# Nanobody design against a nucleotidyltransferase domain-containing protein

The target was a nucleotidyltransferase domain-containing protein from a Planctomycetota bacterium.

Target sequence: MEARTCSGCSPDDGRPEGESMKTLQRAKTIRAKDRKLLEECKGIIRKHLPDATVLLYGSVARGTQEPYSDYDLAVLTERSLSATEEERIHDALYDLELDRGVVICALFFSTNEWSTPLHQAMPLHRSIEEDGILL

Starting nanobody: QVQLQESGGGLVQAGGSLRLSCAASGRINSDTVIAWFRQTPGKEREFVAAIQLGEDTTLYADSVKGRLTISRGNAKNTVSLQMNVLKPDDTAVYYCAAAQLRRRRLHVYWGQGTQVTVSS

Backbone model:
Amino acid sequence: MEARTCSGCSPDDGRPEGESMKTLQRAKTIRAKDRKLLEECKGIIRKHLPDATVLLYGSVARGTQEPYSDYDLAVLTERSLSATEEERIHDALYDLELDRGVVICALFFSTNEWSTPLHQAMPLHRSIEEDGILL
Amino acid sequence: QVQLQESGGGLVQAGGSLRLSCAASGRINSDTVIAWFRQTPGKEREFVAAIQLGEDTTLYADSVKGRLTISRGNAKNTVSLQMNVLKPDDTAVYYCAAAQLRRRRLHVYWGQGTQVTVSS
């Protein structure tokens, strides 16, 4: 079975590289209900991965979401996760999806993988660098 | 799932130009990134440039910006690296790479490499 592909993982270009990433507290584009949901997502993820960095990207991060837009998350960890570890977190997030009627797409990367030039060239990486919000 | 074949390497005098080509085949889609790396003996592969096939968005290493240009080639799934004002420091084996995010993982495929030698 193939993994579910997240919608909204398109590149967003035109912004200078190297700008500091906003935190959730400073992000003006985030609605109050989304802020609460995102804190819940962070809590679930951090329960399994206490040291993970959780980043929001995509249309919700930009404030351009349509109704039922996905919540796109990138989770950075010091080490690579096994498929079993990832699935446990996906299962926990799925419970939240059902309870709130939303779609939450999480991708997991090690920091070593994240820092490579090939990863940096991917449209996803540029989108996160340009519009990402640190949760 | 992706095969890559480089061509266009060779010997050139400093200040000269070369055009490298990379032909990609197999499971190629518009989200695929094609990149060039280079390697000198005793060092790790160094990123040179990348292009994303669907949007033609490019990324360059600072050391080559302004002298090297990555672009789509004339043939389907072909990418070119135009190399101008070559310096002896550009001497290396140049590798083409393809990267795809599949099943939530980054997959990287490499070509065999083509030698570029820049003489003084």

All structures and binding outcomes described here were computed by a model, and none was measured in the laboratory.

## CDR3 and CDR2 at the target's nonpolar surface

Design 1, L101F+R104H, outperformed the starting nanobody in silico and became the baseline, the best design so far and the one on which new changes were made. Both changes lay in CDR3. Leu101 had only grazed the target, whereas the larger phenylalanine settled against target Phe109, Met122 and Leu124. His104 still touched target Leu107 but gave up the arginine's salt bridge to target Glu87 and hydrogen bond to target His90. Better nonpolar packing may have outweighed those losses.

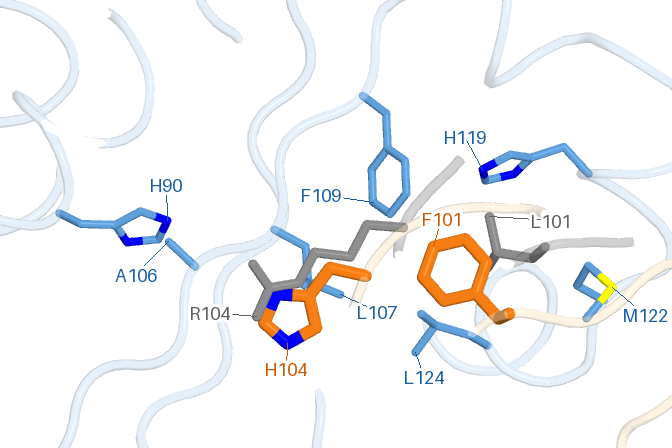
L101F+R104H near target His90, Leu107, Phe109 and Met122, with old side chains gray, new ones orange and target residues blue. Only one of the repeated predictions is pictured each time, with dashes for its possible hydrogen bonds; the text goes by what most predictions agree on, which may be fewer bonds.

Design 2, Q52N+G54L+H104R, was predicted to strengthen binding and became the baseline. In CDR2, the shorter Asn52 stayed against target Pro123 and added a hydrogen bond to the backbone of target Ala121. Leu54 also reached that proline, where glycine had offered no side chain. In CDR3, Arg104 recovered its bonds to target Glu87 and His90. Any of these changes could have contributed.

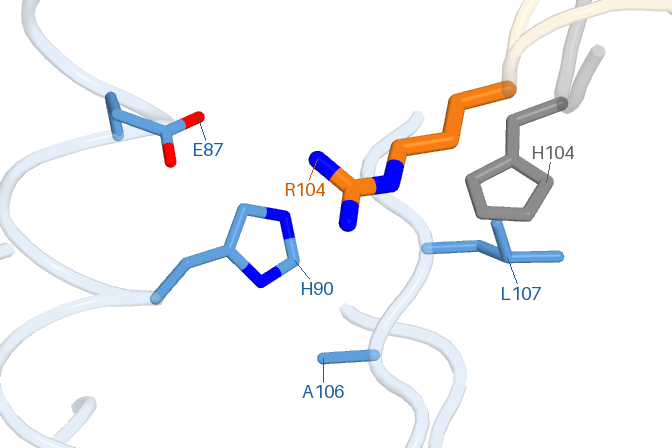
H104R beside target Glu87, His90 and Leu107.

Design 3, V33A+T57R+F101L, was predicted to be tolerated, without displacing the baseline. In CDR1, alanine touched target Ala121 and Met122 as valine had. In CDR2, Arg57 formed a salt bridge with target Glu130 but brought its positive charge near target Arg126, so attraction and repulsion may have offset each other. Leu101 kept target Phe109 and lost target Leu107, and the binder's Arg104 lost its salt bridge.

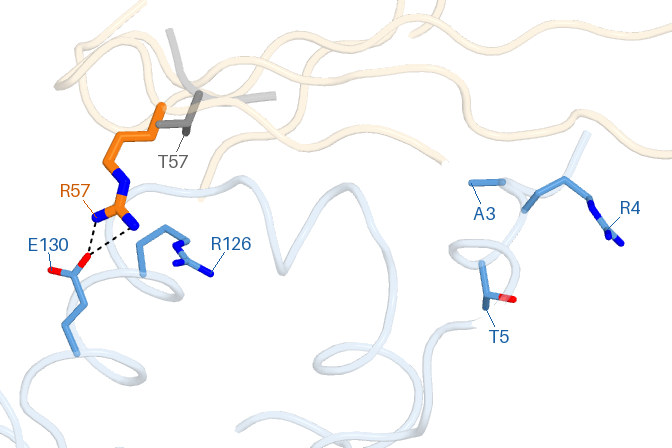
T57R beside target Arg126 and Glu130.

## Target Leu118 and the CDR2 flank

Design 4, T32A+T58S+V108T, underperformed the baseline in silico. Binder position 32 had no stable contact before or after, and position 58 lost a faint touch on target Arg126. In CDR3, Val108 had rested on target Leu118, which the similarly shaped but more polar threonine only brushed. The binder's Leu106 also left that leucine, so looser nonpolar packing was a possible cause.

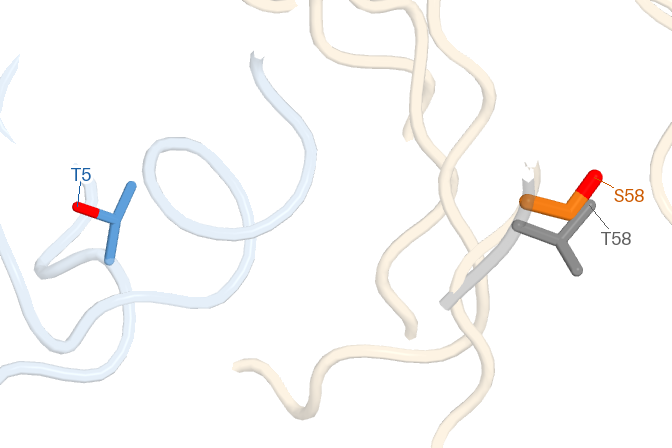
T58S near target Thr5.

Design 5, T58G+L59V+V108T, was predicted to be very damaging. Leu59 of CDR2 had lain against target Pro117, while the shorter valine merely grazed target Ala121. Gly58 made no stable contact, though Thr108 held on to target Leu118. The nanobody shifted, losing its Asn52 hydrogen bond, Leu54 packing and Arg104 salt bridge. Smaller side chains and a more flexible backbone may have unsettled CDR2.

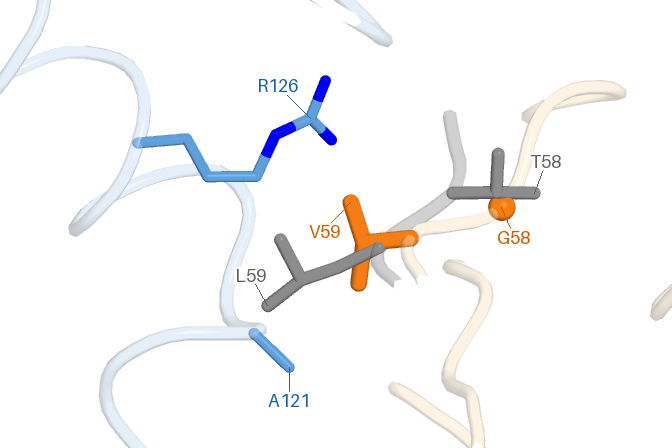
L59V+T58G near target Ala121 and Arg126, with the old binder laid onto the new pose.

Design 6, N52V+L59S+F101K, was predicted to weaken binding greatly. Val52 lacked the amide that had bonded to target Ala121, and Ser59 traded packing on target Pro117 for a hydrogen bond to target Arg126. Lys101 left target Leu107 and Phe109 as the nanobody moved. A charged side chain probably suited that nonpolar patch poorly, though its effect was not isolated.

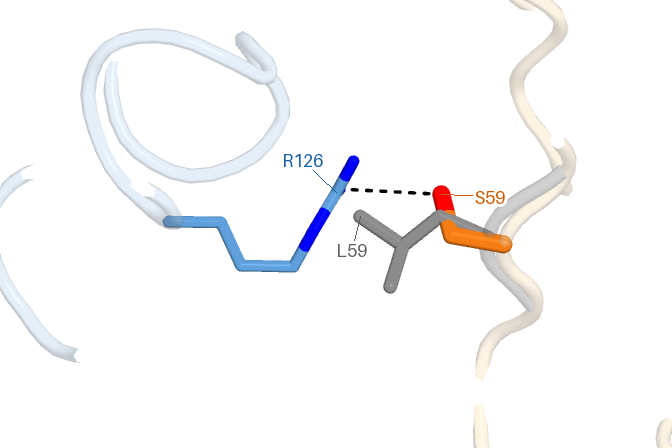
L59S near target Arg126, with the old binder laid onto the new pose.

Design 7, L54N+T58I+R104H, was predicted to be harmful. Polar Asn54 lost the leucine's contact with target Pro123, Ile58 found no lasting partner, and the pose changed. His104 again kept target Leu107 without bonding to target Glu87 or His90. Histidine is shorter than arginine and mostly neutral, which could explain those missing bonds.

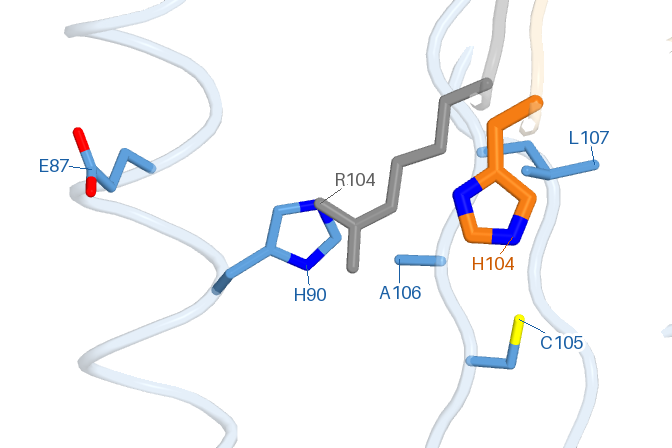
R104H beside target Glu87, His90 and Leu107.

Design 8, T32A+V108T, was predicted to be harmless, and Design 2 remained the baseline. Ala32 made no stable contact, and Thr108 rested on target Leu118 as valine had. The pose shifted and the binder's Arg104 lost its salt bridge without evident cost. Its Leu106 also left target Leu118, so that loss alone was unlikely to explain Design 4, which differed only by T58S.

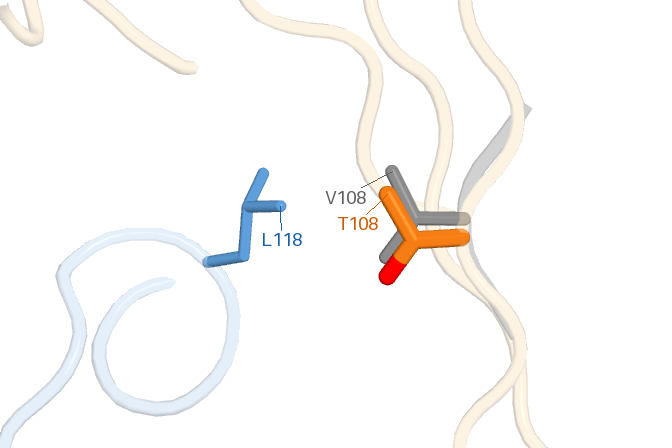
V108T beside target Leu118.

## Target helices around Glu87 and Met122

Design 9, R104P+R105P+V108A, underperformed severely in silico. The CDR3 arginines had paired with target Glu87 and Glu86, and Arg105 had also bonded to the backbone of target Phe108. The model could not place the new nanobody reliably, leaving its contacts unknown. The prolines removed positive charge and may have distorted the loop, while alanine offered less surface for target Leu118.

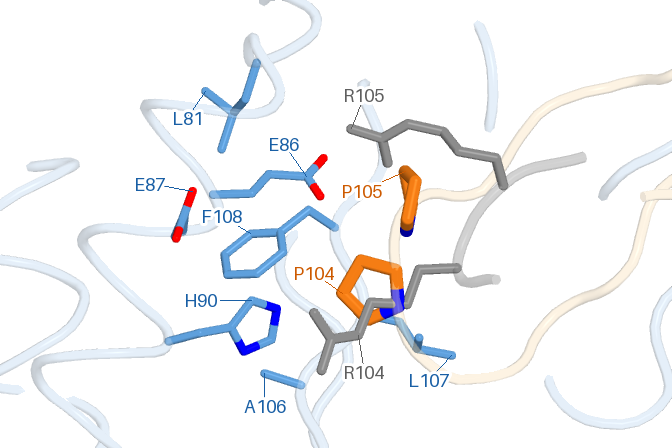
R104P+R105P with target Glu86, Glu87, His90 and Phe108.

Design 10, V33A+T58S, was predicted to be neutral and was not carried forward. Ala33 again preserved the packing on target Ala121 and Met122, suggesting that a small side chain sufficed. Ser58 gained a backbone-to-backbone hydrogen bond with target Asp12. Elsewhere, the binder's Phe101 exchanged target Leu107 for target His119, and its Arg104 lost the salt bridge.

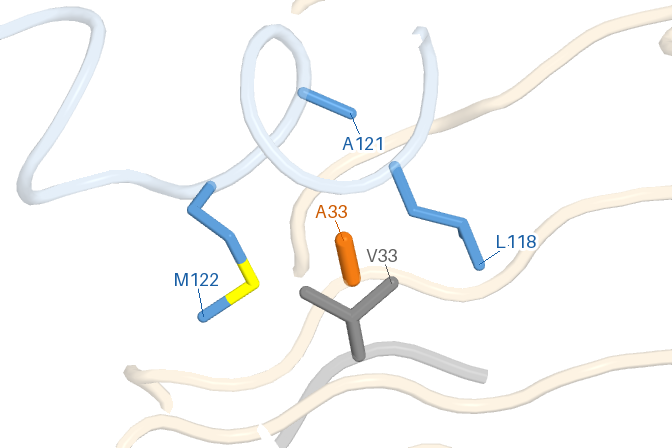
V33A beside target Leu118, Ala121 and Met122.

Design 11, L54Y+T58N+A99Y, was predicted to be highly damaging. Ala99 of CDR3 had sat against target Leu118. Tyrosine kept that contact, bonded to the same residue's backbone and reached target Met122. However, the nanobody moved: its Val33 and Asn52 lost their hold on target Ala121, and its framework Phe47 left target Pro117. Tyr54 lost target Pro123, and Asn58 only skimmed target Cys6. The added bulk may have won local contacts at the expense of the wider fit.

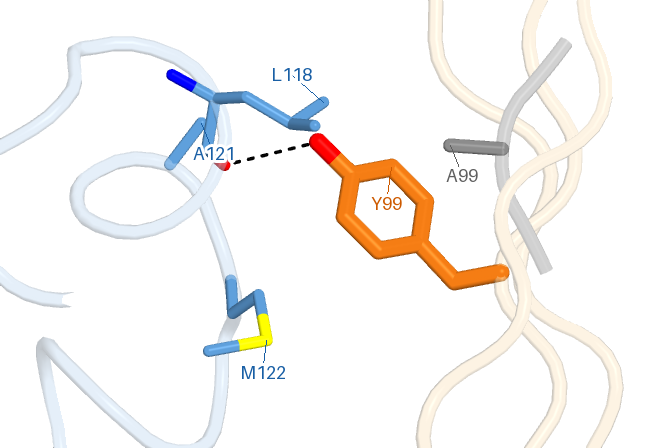
A99Y beside target Leu118, Ala121 and Met122.

For Design 12, D31S+R104L+R105D, the prediction was much weaker binding. Ser31 in CDR1 remained as peripheral as the aspartate. In a shifted pose, Leu104 only brushed the target and Asp105 had no lasting contact, so the salt bridges to target Glu87 and Glu86 were gone. Replacing positive charge with negative beside these glutamates was the likely problem.

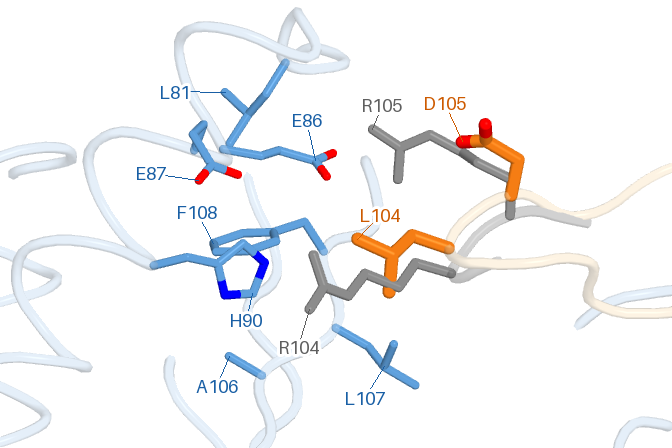
R104L+R105D near target Glu86, Glu87, His90 and Leu107.

Design 13, E55D+T57S+L106P, underperformed by a wide margin in silico. Leu106 of CDR3 had nestled among target Leu118, His119 and Met122, and no trustworthy pose emerged for the new design. The CDR2 changes were chemically mild, so suspicion fell mainly on proline, which shortens the side chain's reach and constrains the backbone.

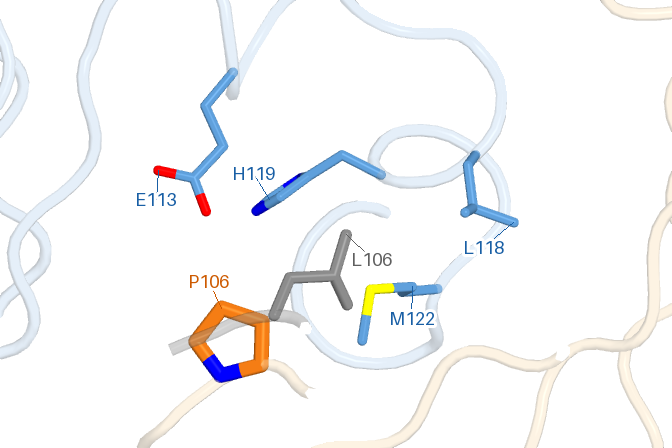
L106P with target Leu118, His119 and Met122.

## Around target Pro123 and Arg126

Design 14, D31S+T57L+V108A, was predicted to weaken binding. Ser31 changed little, and Leu57 kept target Arg126 while adding target Arg4. Ala108 no longer reached target Leu118, and the binder's Arg104 lost its salt bridge. Because that bridge had also vanished in tolerated designs, the shortened side chain at 108 was the more plausible cause.

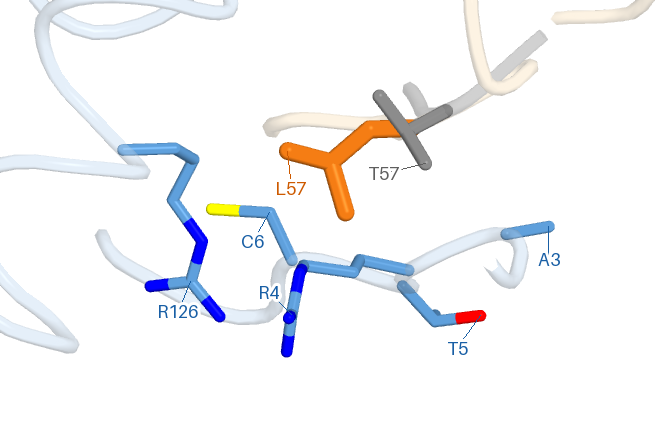
T57L beside target Arg4 and Arg126.

Design 15, T32A+E55Q+T58S, was predicted to be advantageous and replaced Design 2 as the baseline. Ala32 still had no stable partner. Neutral Gln55 lay against target Pro123, whereas glutamate had made no lasting contact. Ser58 used its backbone to hydrogen-bond with target Asp12 and Arg126. The binder also gained contacts from its Asp31 to target Pro123, its Phe101 to target Leu124 and its Arg105 to the backbone of target Leu81. T32A and T58S had appeared before without benefit, which suggested a role for E55Q, though it was never tested alone.

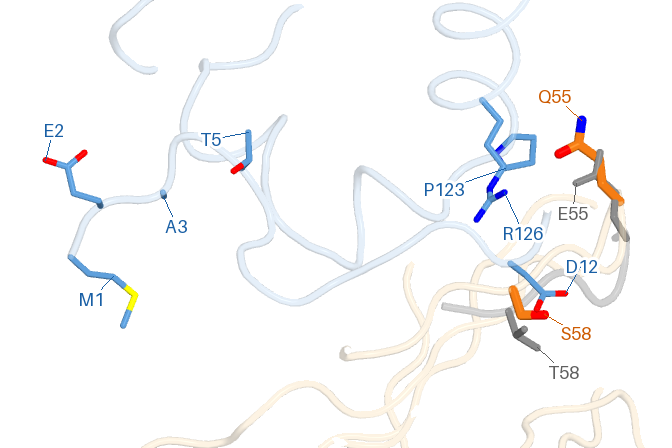
T58S+E55Q near target Asp12, Pro123 and Arg126.

Design 16, L54G+Q55E+F101L, was predicted to be very harmful relative to the new baseline. These changes restored the starting residues. Binder positions 54 and 55 released target Pro123, although Glu55 formed a salt bridge with target Arg126. Leu101 kept target Leu107 and Met122 but lost target Phe109 and Leu124, and the pose shifted. Since F101L had been tolerated in Design 3, the CDR2 changes or the combination probably mattered most.

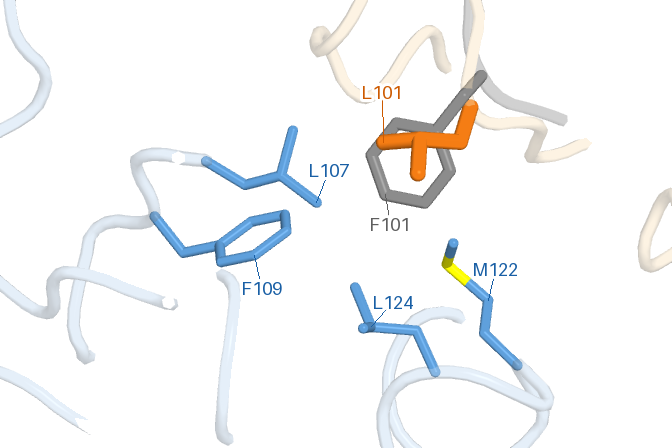
F101L beside target Leu107, Phe109, Met122 and Leu124.

Design 17, D31S+T57I+F101Y, underperformed the baseline in silico. Ser31 and Ile57 preserved the contacts with target Pro123 and Arg126, respectively. Tyr101 retained most of the phenylalanine's packing but lost target Leu107, and the binder's Arg105 lost its bond to target Leu81. A hydroxyl may have suited the nonpolar patch poorly, but such modest differences did not clearly explain the result.

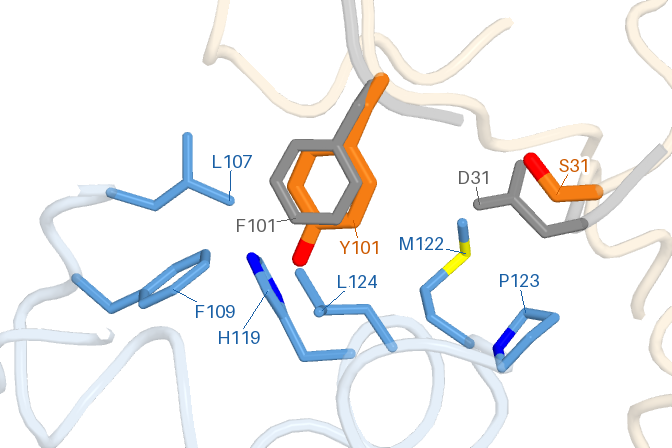
F101Y+D31S near target Leu107, Phe109, Met122 and Pro123.

## The whole interface

Design 15 was the best overall. It carried T32A+Q52N+G54L+E55Q+T58S+L101F relative to the starting nanobody, far outperformed it in silico, and had a confidently predicted interface.

Final nanobody: QVQLQESGGGLVQAGGSLRLSCAASGRINSDAVIAWFRQTPGKEREFVAAINLLQDTSLYADSVKGRLTISRGNAKNTVSLQMNVLKPDDTAVYYCAAAQFRRRRLHVYWGQGTQVTVSS

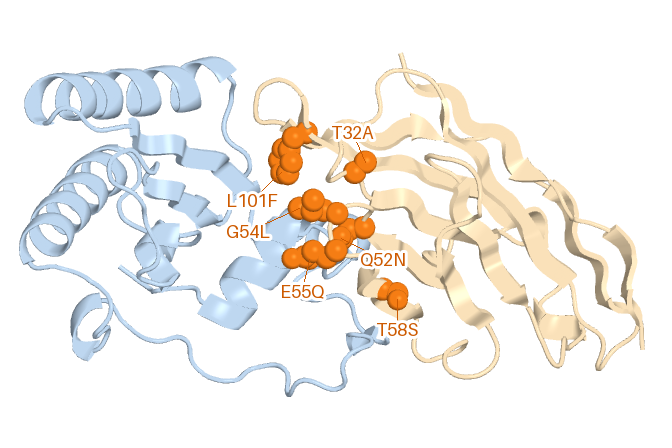
The final complex, with the target pale blue, the binder pale orange and side chains that differ from the start as orange spheres.

The predictions favored a binder that covered the target's largely nonpolar stretch from Pro117 to Leu124. In CDR3, this meant phenylalanine at 101 against target Leu107, Phe109, Met122 and Leu124, and leucine at 106 against target His119 and Met122. Target Leu118 was met by a small alanine at 99 and valine at 108, where threonine was tolerated in only one combination. Arginines at 104 and 105 complemented target Glu87 and Glu86, although the Glu87 salt bridge was sometimes dispensable.

In CDR2, the favored residues were asparagine at 52 for the backbone of target Ala121, leucine at 54 and neutral glutamine at 55 for target Pro123, and leucine at 59 for target Pro117. The binder's Ser58, Tyr60 and Asp62 added backbone hydrogen bonds along target residues 8 to 12, while its framework Phe37 and Phe47 and a small nonpolar residue at 33 completed the packing.

Because changes always came in groups, the liabilities remained inferences. The predictions disfavored designs with proline at binder positions 104 to 106, negative charge at 105, lysine or tyrosine at 101, bulk at 99, alanine at 108, or replacement of the leucines at 54 and 59.